The target, a GNAT-family acetyltransferase from Flavobacteriaceae: MTTTTINQFAIKGLGLRSMDKLIHFVKQLNPNKTEELLRNRLSQMLGFDNYQCFGFYKEDKLIGMIGCWTFIKIYSGKQLAIDNVIIDAHLQSKGYGTQLLNLIETWAKNNKYESIELDAYLANNRAHKFYFGRGHKILGFHMYKKLQ

The starting binder, an antibody Fv: VH: DVQLQESGPSLVKPSQTLSLTCSVTGDSSFFLKLSWIRKFPGNRLEYMGYVGLGEDTYYNPSLKSRISITRDTSKNQYYLDLNSVTTEDTATYYCANGQLSYWGQGTLVTVSA VL: DIVLTQSPATLSVTPGNSVSLSCRASQSVSNYLHWYQQKSHESPRLLIKAASTRVSGIPSRFSGSGSGTDFTLSINSVETEDFGMYFCQQQYDAISTFGGGTKLEIK

Structure prediction before any mutation:
Amino acid sequence: MTTTTINQFAIKGLGLRSMDKLIHFVKQLNPNKTEELLRNRLSQMLGFDNYQCFGFYKEDKLIGMIGCWTFIKIYSGKQLAIDNVIIDAHLQSKGYGTQLLNLIETWAKNNKYESIELDAYLANNRAHKFYFGRGHKILGFHMYKKLQ
Amino acid sequence: DVQLQESGPSLVKPSQTLSLTCSVTGDSSFFLKLSWIRKFPGNRLEYMGYVGLGEDTYYNPSLKSRISITRDTSKNQYYLDLNSVTTEDTATYYCANGQLSYWGQGTLVTVSA
Amino acid sequence: DIVLTQSPATLSVTPGNSVSLSCRASQSVSNYLHWYQQKSHESPRLLIKAASTRVSGIPSRFSGSGSGTDFTLSINSVETEDFGMYFCQQQYDAISTFGGGTKLEIK
């Protein structure tokens, strides 16, 4: 229940006790934000019932993370919404993203999720190619407006 | 709507293990975490800990190795085990979601010889 | 542990009057401070989350304010159903803690 393992790779749920480990990855995605701000925001997210971080492990070494929300959507049912996907930069382009997504999809199927969704920034062509190659479909545009 | 209900013995002898079950019914699709809280005589509340997925679990240090919180996803049930109880563990025990916005009705457990 | 000190311990009020309940934290908890009501023989009920955000379904006579170390729950025009215990709770660090409570009772 707490760990999904395929070919020496595993995902394992992580929470507030693992904040220092999680912040290591979150900073890589958000280099222009202070650590204090990121800790505050991640602590709030982990306090929600429907948010879960997983650590991504190779041979018991933590090499990445993935953040997930659970929603019920009228159009898609029980949905896993992937929020943050980070693999250490030195390990990218070695197929580890595929292994992480395989583990998450297995976990999601076992937990009766009907769909997986995510947003990728328009400039992130590598992410677009990766997710499209995995069979994801484009459903629409993420429209952003800063209020402060 | 989500409903939580505690069940288990109302009387436990000192040195034994207190074991309680929280049953979750209704739409529990958003329940990834479950907390246990107890209220002592005199109205003091103590957060005991929660269980989530994997290592997304936390136990109050004051309870240290005496406490175990586990889950059975197939039964939608969550369990509290508190070892080596004393009369100081007499309290009303509640289960709640991680955000403590949904609470069970509580069950009084008396520890007495 | 972050200690939450609630005052007064008991507050006697005539229905219709307004009251304020205090919660003081031993160190900053930012705005991660929540307020609960517990009536006799009932479970705690979340009233205010994140210092000032009233939960859906909670009457507008309840309001919360403060940040950091000093927090206040205000009840304007207390009604007879409001009597009971009030607790603050912090979720700023991994060890969540509760205040000792304020008993609101009829004068």
């Amino acid at each position: 229940m707490t760990t999904t393992t395929i070919n020496q790779f595993a995902i394992k749920g992580l929470g507030l006790r693992s904040m220092d480990k999680l912040i290591h990855f979150v900073k890589q995605l958000n280099p222009n934000k202070t650590e204090e701000l990121l800790r505050n925001r991640l602590s709030q997210m982990l306090g929600f019932d429907n948010y879960q971080c997983f650590g991504f492990y190779k041979e018991d070494k933590l090499i990445g993370m993935i953040g997930c929300w659970t929603f019920i959507k009228i159009y898609s049912g029980k949905q896993l919404a992937i929020d943050n996907v980070i693999i250490d930069a030195h390990l990218q382009s070695k197929g580890y993203g595929t292994q992480l997504l395989n583990l998450i999809e297995t976990w999601a199927k076992n937990n009766k999720y009907e769909s997986i969704e995510l947003d990728a920034y328009l400039a992130n062509n590598r992410a677009h190619k990766f997710y499209f190659g995995r069979g994801h479909k484009i459903l629409g545009f993420h429209m952003y407006k800063k209020l402060q | 709507d989500v409903q939580l209900q505690e069940s288990g013995p109302s009387l436990v002898k000192p040195s034994q293990t207190l074991s309680l079950t929280c049953s979750v019914t209704g739409d529990s699709s958003f329940f990834l975490k479950l907390s246990w809280i107890r209220k002592f005589p005199g109205n003091r509340l103590e957060y005991m800990g929660y269980v989530g997925l994997g290592e997304d679990t936390y136990y109050n240090p004051s309870l240290k190795s005496r406490i175990s919180i586990t889950r059975d996803t197939s039964k939608n049930q969550y369990y509290l085990d508190l070892n080596s109880v004393t009369t100081e563990d007499t309290a009303t025990y509640y289960c709640a979601n991680g955000q403590l916005s949904y609470w069970g009705q509580g069950t009084l457990v008396t520890v007495s010889a | 542990d972050i200690v939450l000190t609630q005052s007064p311990a008991t507050l006697s009020v005539t229905p219709g009057n307004s009251v304020s309940l205090s919660c003081r934290a031993s160190q900053s908890v930012s705005n991660y401070l929540h307020w609960y009501q517990q009536k006799s023989h009932e479970s705690p009920r979340l009233l205010i989350k994140a210092a000032s955000t009233r939960v859906s379904g909670i009457p507008s006579r309840f309001s919360g304010s403060g940040s950091g170390t000093d927090f206040t729950l205000s009840i304007n025009s207390v009604e007879t159903e409001d009597f009971g215990m009030y607790f603050c709770q912090q979720q700023y660090d991994a060890i969540s803690t509760f205040g000792g409570g304020t008993k609101l009772e009829i004068k």

Numbering runs sequentially along each chain, not by an antibody scheme. The site centres on target residues Leu46 to Gln52, where heavy-chain Leu32 and Lys33 hydrogen-bond to the backbone and CDR-H3 gathers around target Asp49. CDR-H2 lies along target Gly13 to Arg17, CDR-H1 reaches target Ile72, and light-chain Tyr32 meets the target helix bearing Asn40 and Gln44. All the structures and outcomes here are computed predictions, not measurements.

The first design combines heavy-chain G98R with light-chain V55A and is predicted to stabilize the complex. Heavy-chain Arg98 keeps the glycine's backbone hydrogen bond to target Asp49 and adds packing against Gly47 and Asp49. A positive side chain plausibly suits this acidic spot, although no salt bridge appears. Light-chain position 55 has no steady contact before or after, so the arginine is the likelier contributor, but neither substitution is tested alone. Some CDR-H1 packing is lost, as is the backbone bond from heavy-chain Asp56 to target Gly13. This becomes the working design.

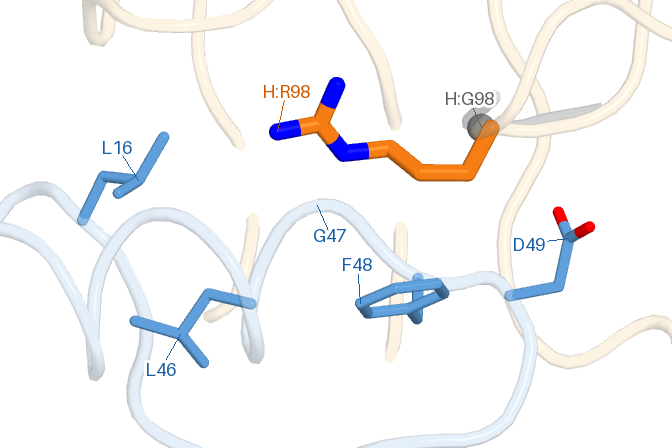
Heavy-chain G98R beside target Gly47, Phe48 and Asp49, with the old residue in gray, the new one in orange and the target's residues in blue. These views use one predicted model apiece and draw its polar contacts as dashes; a bond that most other predictions lack is treated as absent in the text.

With heavy-chain D56L, the modelled interaction suffers badly. The aspartate rests against target Leu14 and Gly15, where a leucine might seem at home, yet the variant cannot be placed reliably on the target. Perhaps the aspartate supports the shape of CDR-H2, but there are no trustworthy new contacts to check that against.

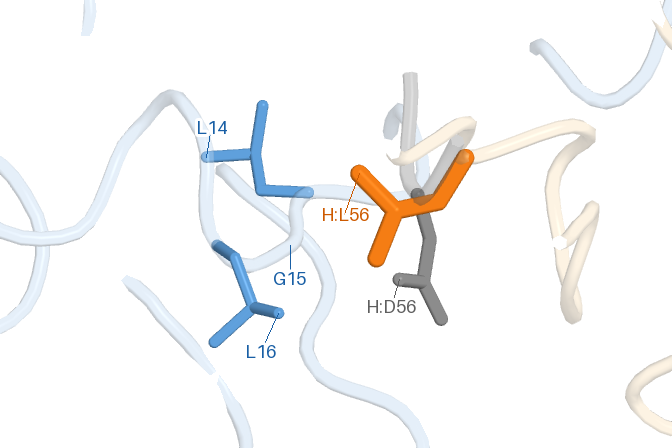
Heavy-chain D56L, overlaid on the working design's pose, near target Leu14, Gly15 and Leu16.

Heavy-chain Y50F and D56T together are predicted to make the antibody bind far worse. Heavy-chain Tyr50, which loses its hydroxyl, only grazes target Leu16 and Leu46 in the working design, while the threonine puts a neutral, branched side chain in place of the aspartate. Again no dependable pose emerges, and the damage cannot be divided between the two substitutions.

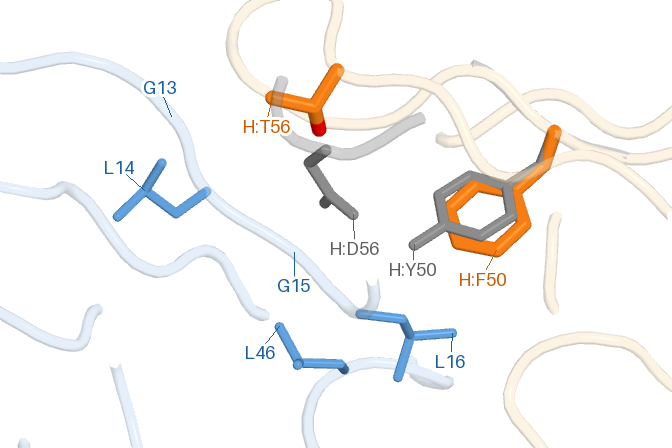
Heavy-chain Y50F and D56T, overlaid on the working design's pose, with target Gly13 to Leu16 and Leu46.

When heavy-chain T57F is applied, the hold on the target is expected to strengthen. The threonine's backbone hydrogen bond to target Arg17 gives way to packing by the phenylalanine, and heavy-chain Glu55 switches its salt bridge from target Lys12 to Arg17. An aromatic ring is a good partner for arginine's flat guanidinium group, so the gain probably comes from giving Arg17 both a surface and a countercharge. The substitution joins the working design.

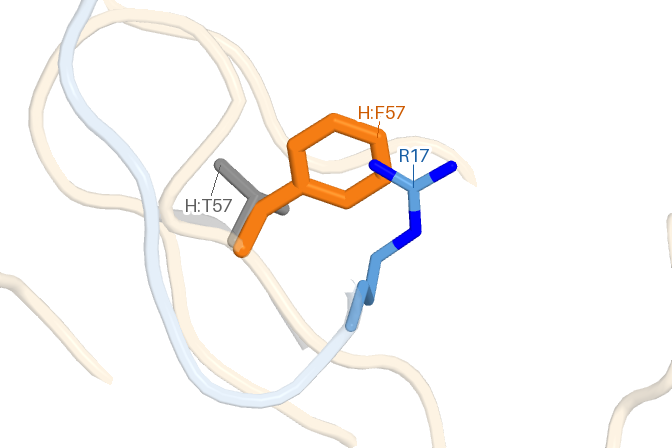
Heavy-chain T57F beside target Arg17.

With light-chain Y92W in place, predicted binding is about the same as for the working design. The tyrosine just brushes target Asn40, whereas the larger indole packs against it, and heavy-chain Tyr50 settles onto target Leu16. Covering a small polar side chain with more aromatic surface apparently earns little, and the tyrosine stays.

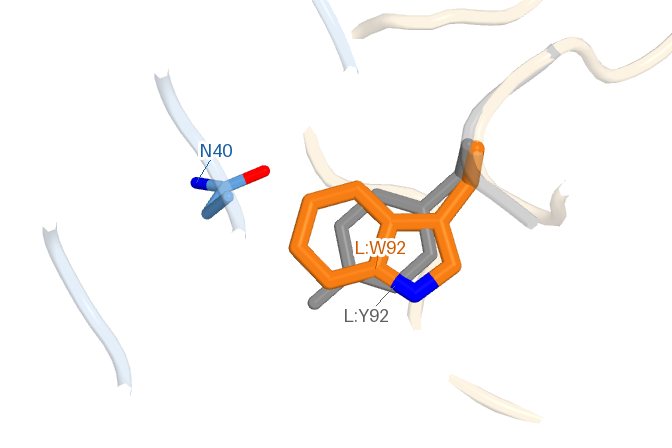
Light-chain Y92W beside target Asn40.

The computed effect of heavy-chain S29I with light-chain Y32K is a reduction in binding. The serine has only a glancing contact with target Lys78, and the isoleucine gains packing on target Thr70, Phe71 and Ile72. On the light chain, the lysine still lies against target Gln44 but lacks the tyrosine's hydrogen bond to it. That loss may outweigh the new packing, though the pair does not prove it. Neither is kept.

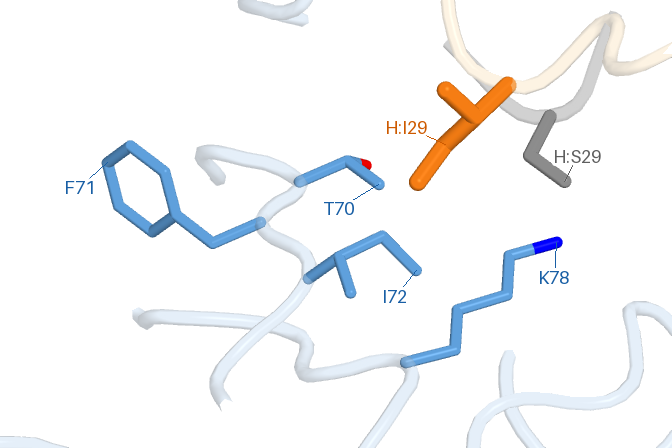
Heavy-chain S29I with target Thr70, Phe71, Ile72 and Lys78.

Pairing heavy-chain L53A with light-chain Y32P destabilizes the modelled complex. Heavy-chain Leu53 sits against target Gln52, Phe54 and Trp107, a largely aromatic patch suited to a leucine, while alanine only skims Gly13 and Gln52. The proline gives up the tyrosine's hydrogen bond and packing with target Gln44 and finds no steady replacement. Both substitutions remove contact, so either could be responsible.

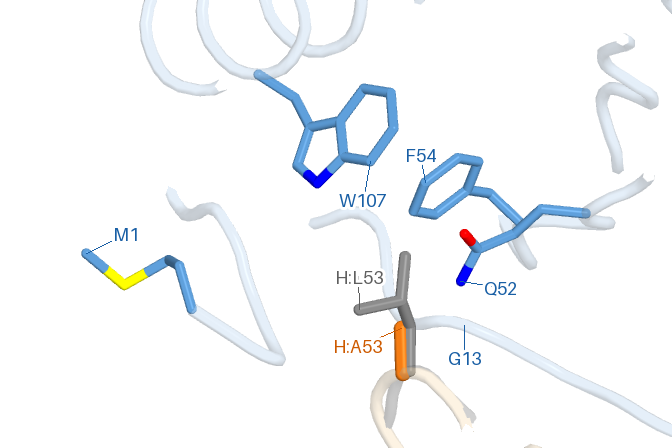
Heavy-chain L53A with target Gly13, Gln52, Phe54 and Trp107.

The predicted interaction between the target and the heavy-chain D56S design suffers severely. Serine keeps the contact with target Leu14 but not Gly15, and heavy-chain Tyr58 comes off target Arg17. New packing of heavy-chain Tyr50 on target Leu16 and a hydrogen bond from heavy-chain Arg98 to the backbone of target Leu46 do not compensate. These modest shifts hardly explain so large a drop. Since both a small polar residue and a larger hydrophobic one fail, I suspect the aspartate's charge or its influence on the loop matters.

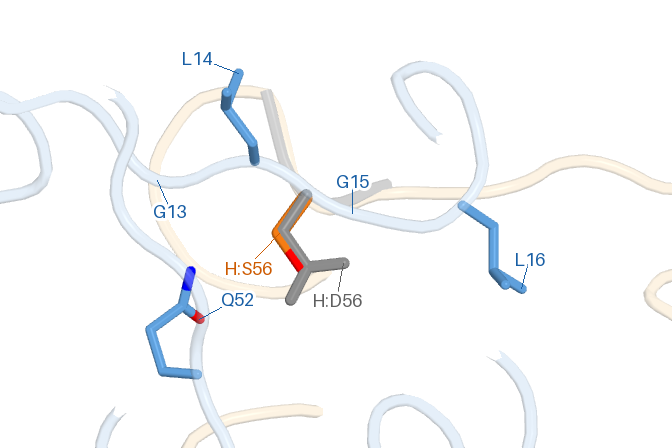
Heavy-chain D56S with target Gly13 to Leu16 and Gln52.

Heavy-chain F30Y and N97I are predicted to make the antibody bind much worse. The phenylalanine packs across target Thr70, Phe71 and Ile72, whereas the tyrosine only grazes Asn50 and Thr70. The isoleucine side chain cannot reproduce the asparagine's hydrogen bond to target Asp49 and scarcely reaches it. Nearby, heavy-chain Gln99 loses packing and a hydrogen bond with Asp49, and heavy-chain Arg98 leaves target Gly47, although heavy-chain Lys33 gains contact with target Phe48. This suggests a loosened polar network around Asp49, but the change in CDR-H1 may share the blame.

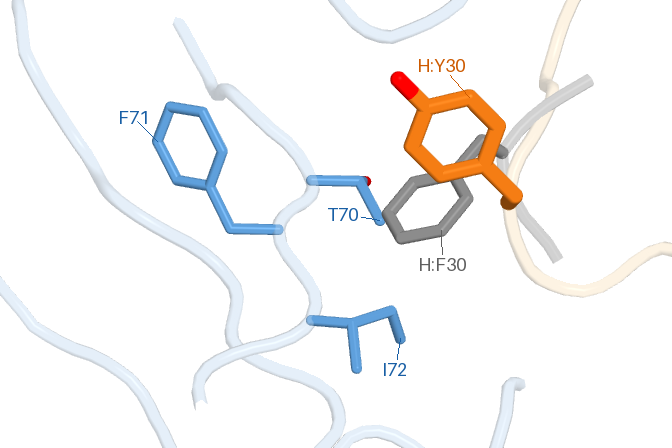
Heavy-chain F30Y with target Thr70, Phe71 and Ile72.

On applying heavy-chain Y58S, binding is expected to persist essentially unchanged. The tyrosine's packing on target Arg17 dwindles to a light touch on Leu16 and Arg17. Light-chain Ala94 picks up target Leu16, while heavy-chain Leu53 loses target Phe54. The ring seems dispensable, perhaps because heavy-chain Phe57 already covers the arginine. With nothing gained, the working design keeps its tyrosine.

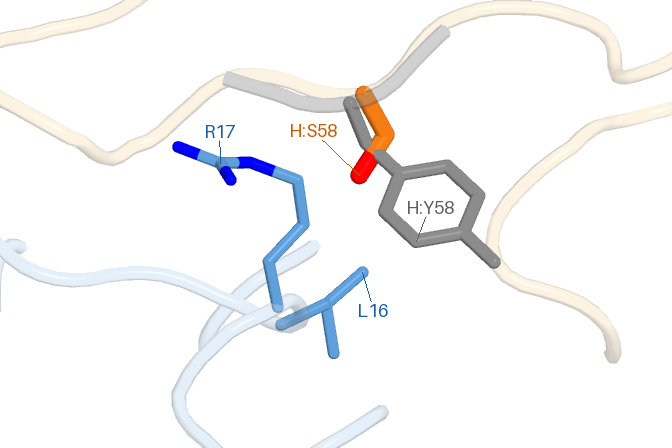
Heavy-chain Y58S with target Leu16 and Arg17.

With heavy-chain K33W and G54T in place, computed binding is far weaker than for the working design. The lysine donates hydrogen bonds to the backbone of target Leu46, Phe48 and Tyr51, a job well suited to an ammonium group on a flexible arm. Tryptophan replaces these with packing on target Asp49, Tyr51 and Gln52. The threonine, where glycine made little contact, packs against target Lys12 and bonds to the Gly13 backbone. Heavy-chain Arg98 also trades packing on target Asp49 for a bond to the Leu46 backbone. Losing the lysine's bonds is the likeliest cost, though replacing a loop glycine could add strain.

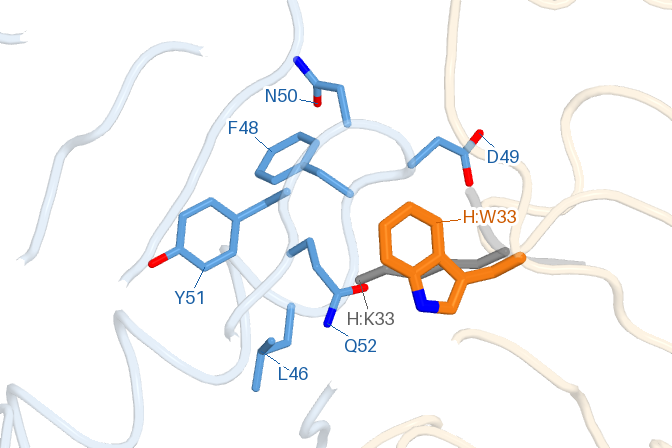
Heavy-chain K33W with target Leu46 and Phe48 to Gln52.

The predicted effect of heavy-chain L53G with D56G is a large reduction in binding. These remove the side chain lying against target Gln52, Phe54 and Trp107 and the one beside target Leu14 and Gly15, and the binder's position becomes uncertain. Extra glycines may also leave CDR-H2 too flexible. The result fits the earlier losses at both positions without separating them.

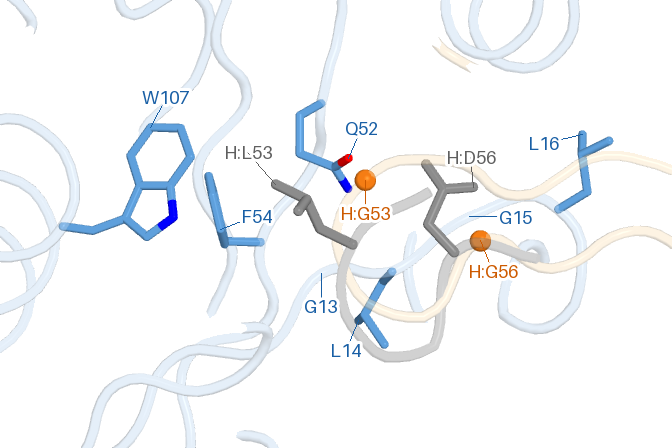
Heavy-chain L53G and D56G, overlaid on the working design's pose, with target Leu14, Gly15, Gln52, Phe54 and Trp107.

Combining heavy-chain F30T with light-chain Y32R is predicted to stabilize the complex. Threonine, though much smaller than phenylalanine, retains the packing on target Thr70, Phe71 and Ile72. The arginine stays against target Gln44 and exchanges the tyrosine's hydrogen bond there for bonds to Ser43 and to both the side chain and backbone of Asn40. Heavy-chain Ser29 now packs against target Lys78, and light-chain Gln91 bonds to the backbone of target Gly47. The guanidinium appears able to span this polar helix as the earlier lysine did not, but neither substitution can be credited alone. Both enter the working design.

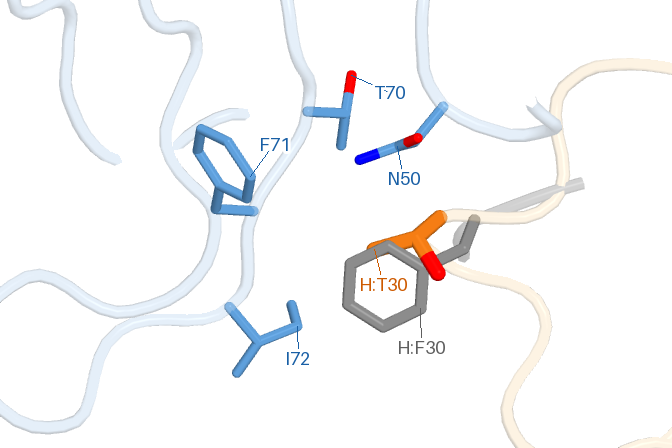
Heavy-chain F30T with target Asn50, Thr70, Phe71 and Ile72.

With heavy-chain Y58L and Q99E, the modelled interaction is essentially unaffected. Leucine lies against target Arg17 as the tyrosine did. Glutamate preserves the glutamine's packing on target Phe48 and Asp49 and its hydrogen bonds with Asp49, but brings a negative charge close to that aspartate. Any repulsion is apparently small or offset, and neither substitution is carried forward.

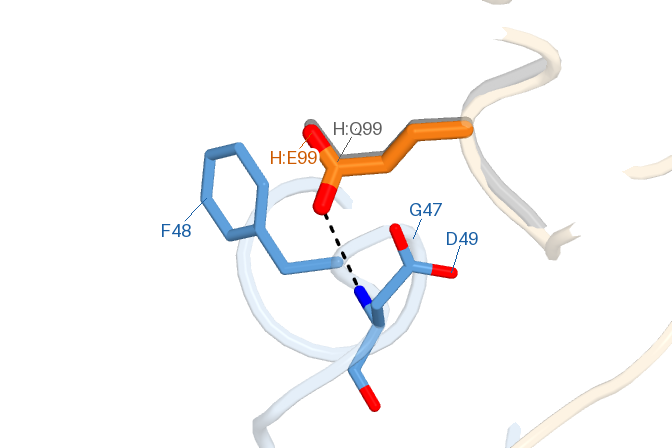
Heavy-chain Q99E with target Gly47, Phe48 and Asp49.

The best design overall carries heavy-chain F30T, T57F and G98R with light-chain Y32R and V55A, and is predicted to bind far better than the starting antibody.

Its sequence: VH: DVQLQESGPSLVKPSQTLSLTCSVTGDSSTFLKLSWIRKFPGNRLEYMGYVGLGEDFYYNPSLKSRISITRDTSKNQYYLDLNSVTTEDTATYYCANRQLSYWGQGTLVTVSA VL: DIVLTQSPATLSVTPGNSVSLSCRASQSVSNRLHWYQQKSHESPRLLIKAASTRASGIPSRFSGSGSGTDFTLSINSVETEDFGMYFCQQQYDAISTFGGGTKLEIK

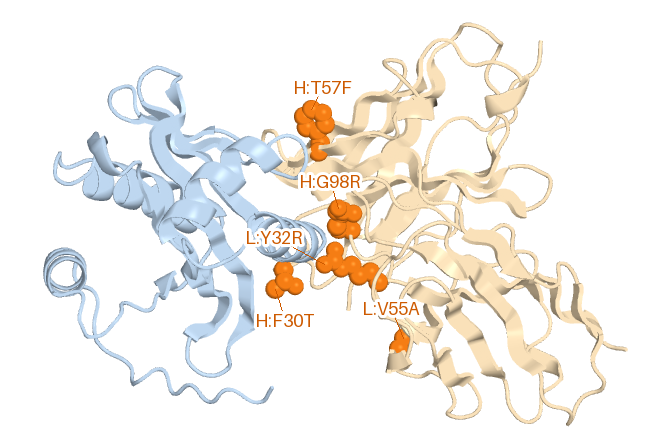
The whole final complex, with the target in pale blue, the binder in pale orange and the side chains that differ from the start as orange spheres.

The predictions favor a binder that meets the target's Asp49 loop with polar side chains: heavy-chain Lys33 for the backbone carbonyls, and heavy-chain Asn97 and Arg98 around the aspartate itself. In CDR-H2 they favor a hydrophobic heavy-chain Leu53 against target Gln52 and Trp107, an aspartate at heavy-chain 56, and an aromatic heavy-chain Phe57 joining Glu55 on target Arg17. The evidence for positions 56 and 57 is the cleanest, because it comes from single substitutions. At the edges, the favored pairing is light-chain Arg32, donating hydrogen bonds to target Asn40 and Ser43, with a compact heavy-chain Thr30 on the target strand from Thr70 to Ile72.

Heavy-chain positions 58 and 99 and light-chain position 92 tolerate the substitutions tried, without predicted benefit. The predictions argue most firmly against replacing heavy-chain Asp56. On the evidence of paired substitutions, they also argue against shortening heavy-chain Leu53, giving up hydrogen bonding at light-chain 32, or trading the polar groups at heavy-chain 33 and 97 for hydrophobic bulk.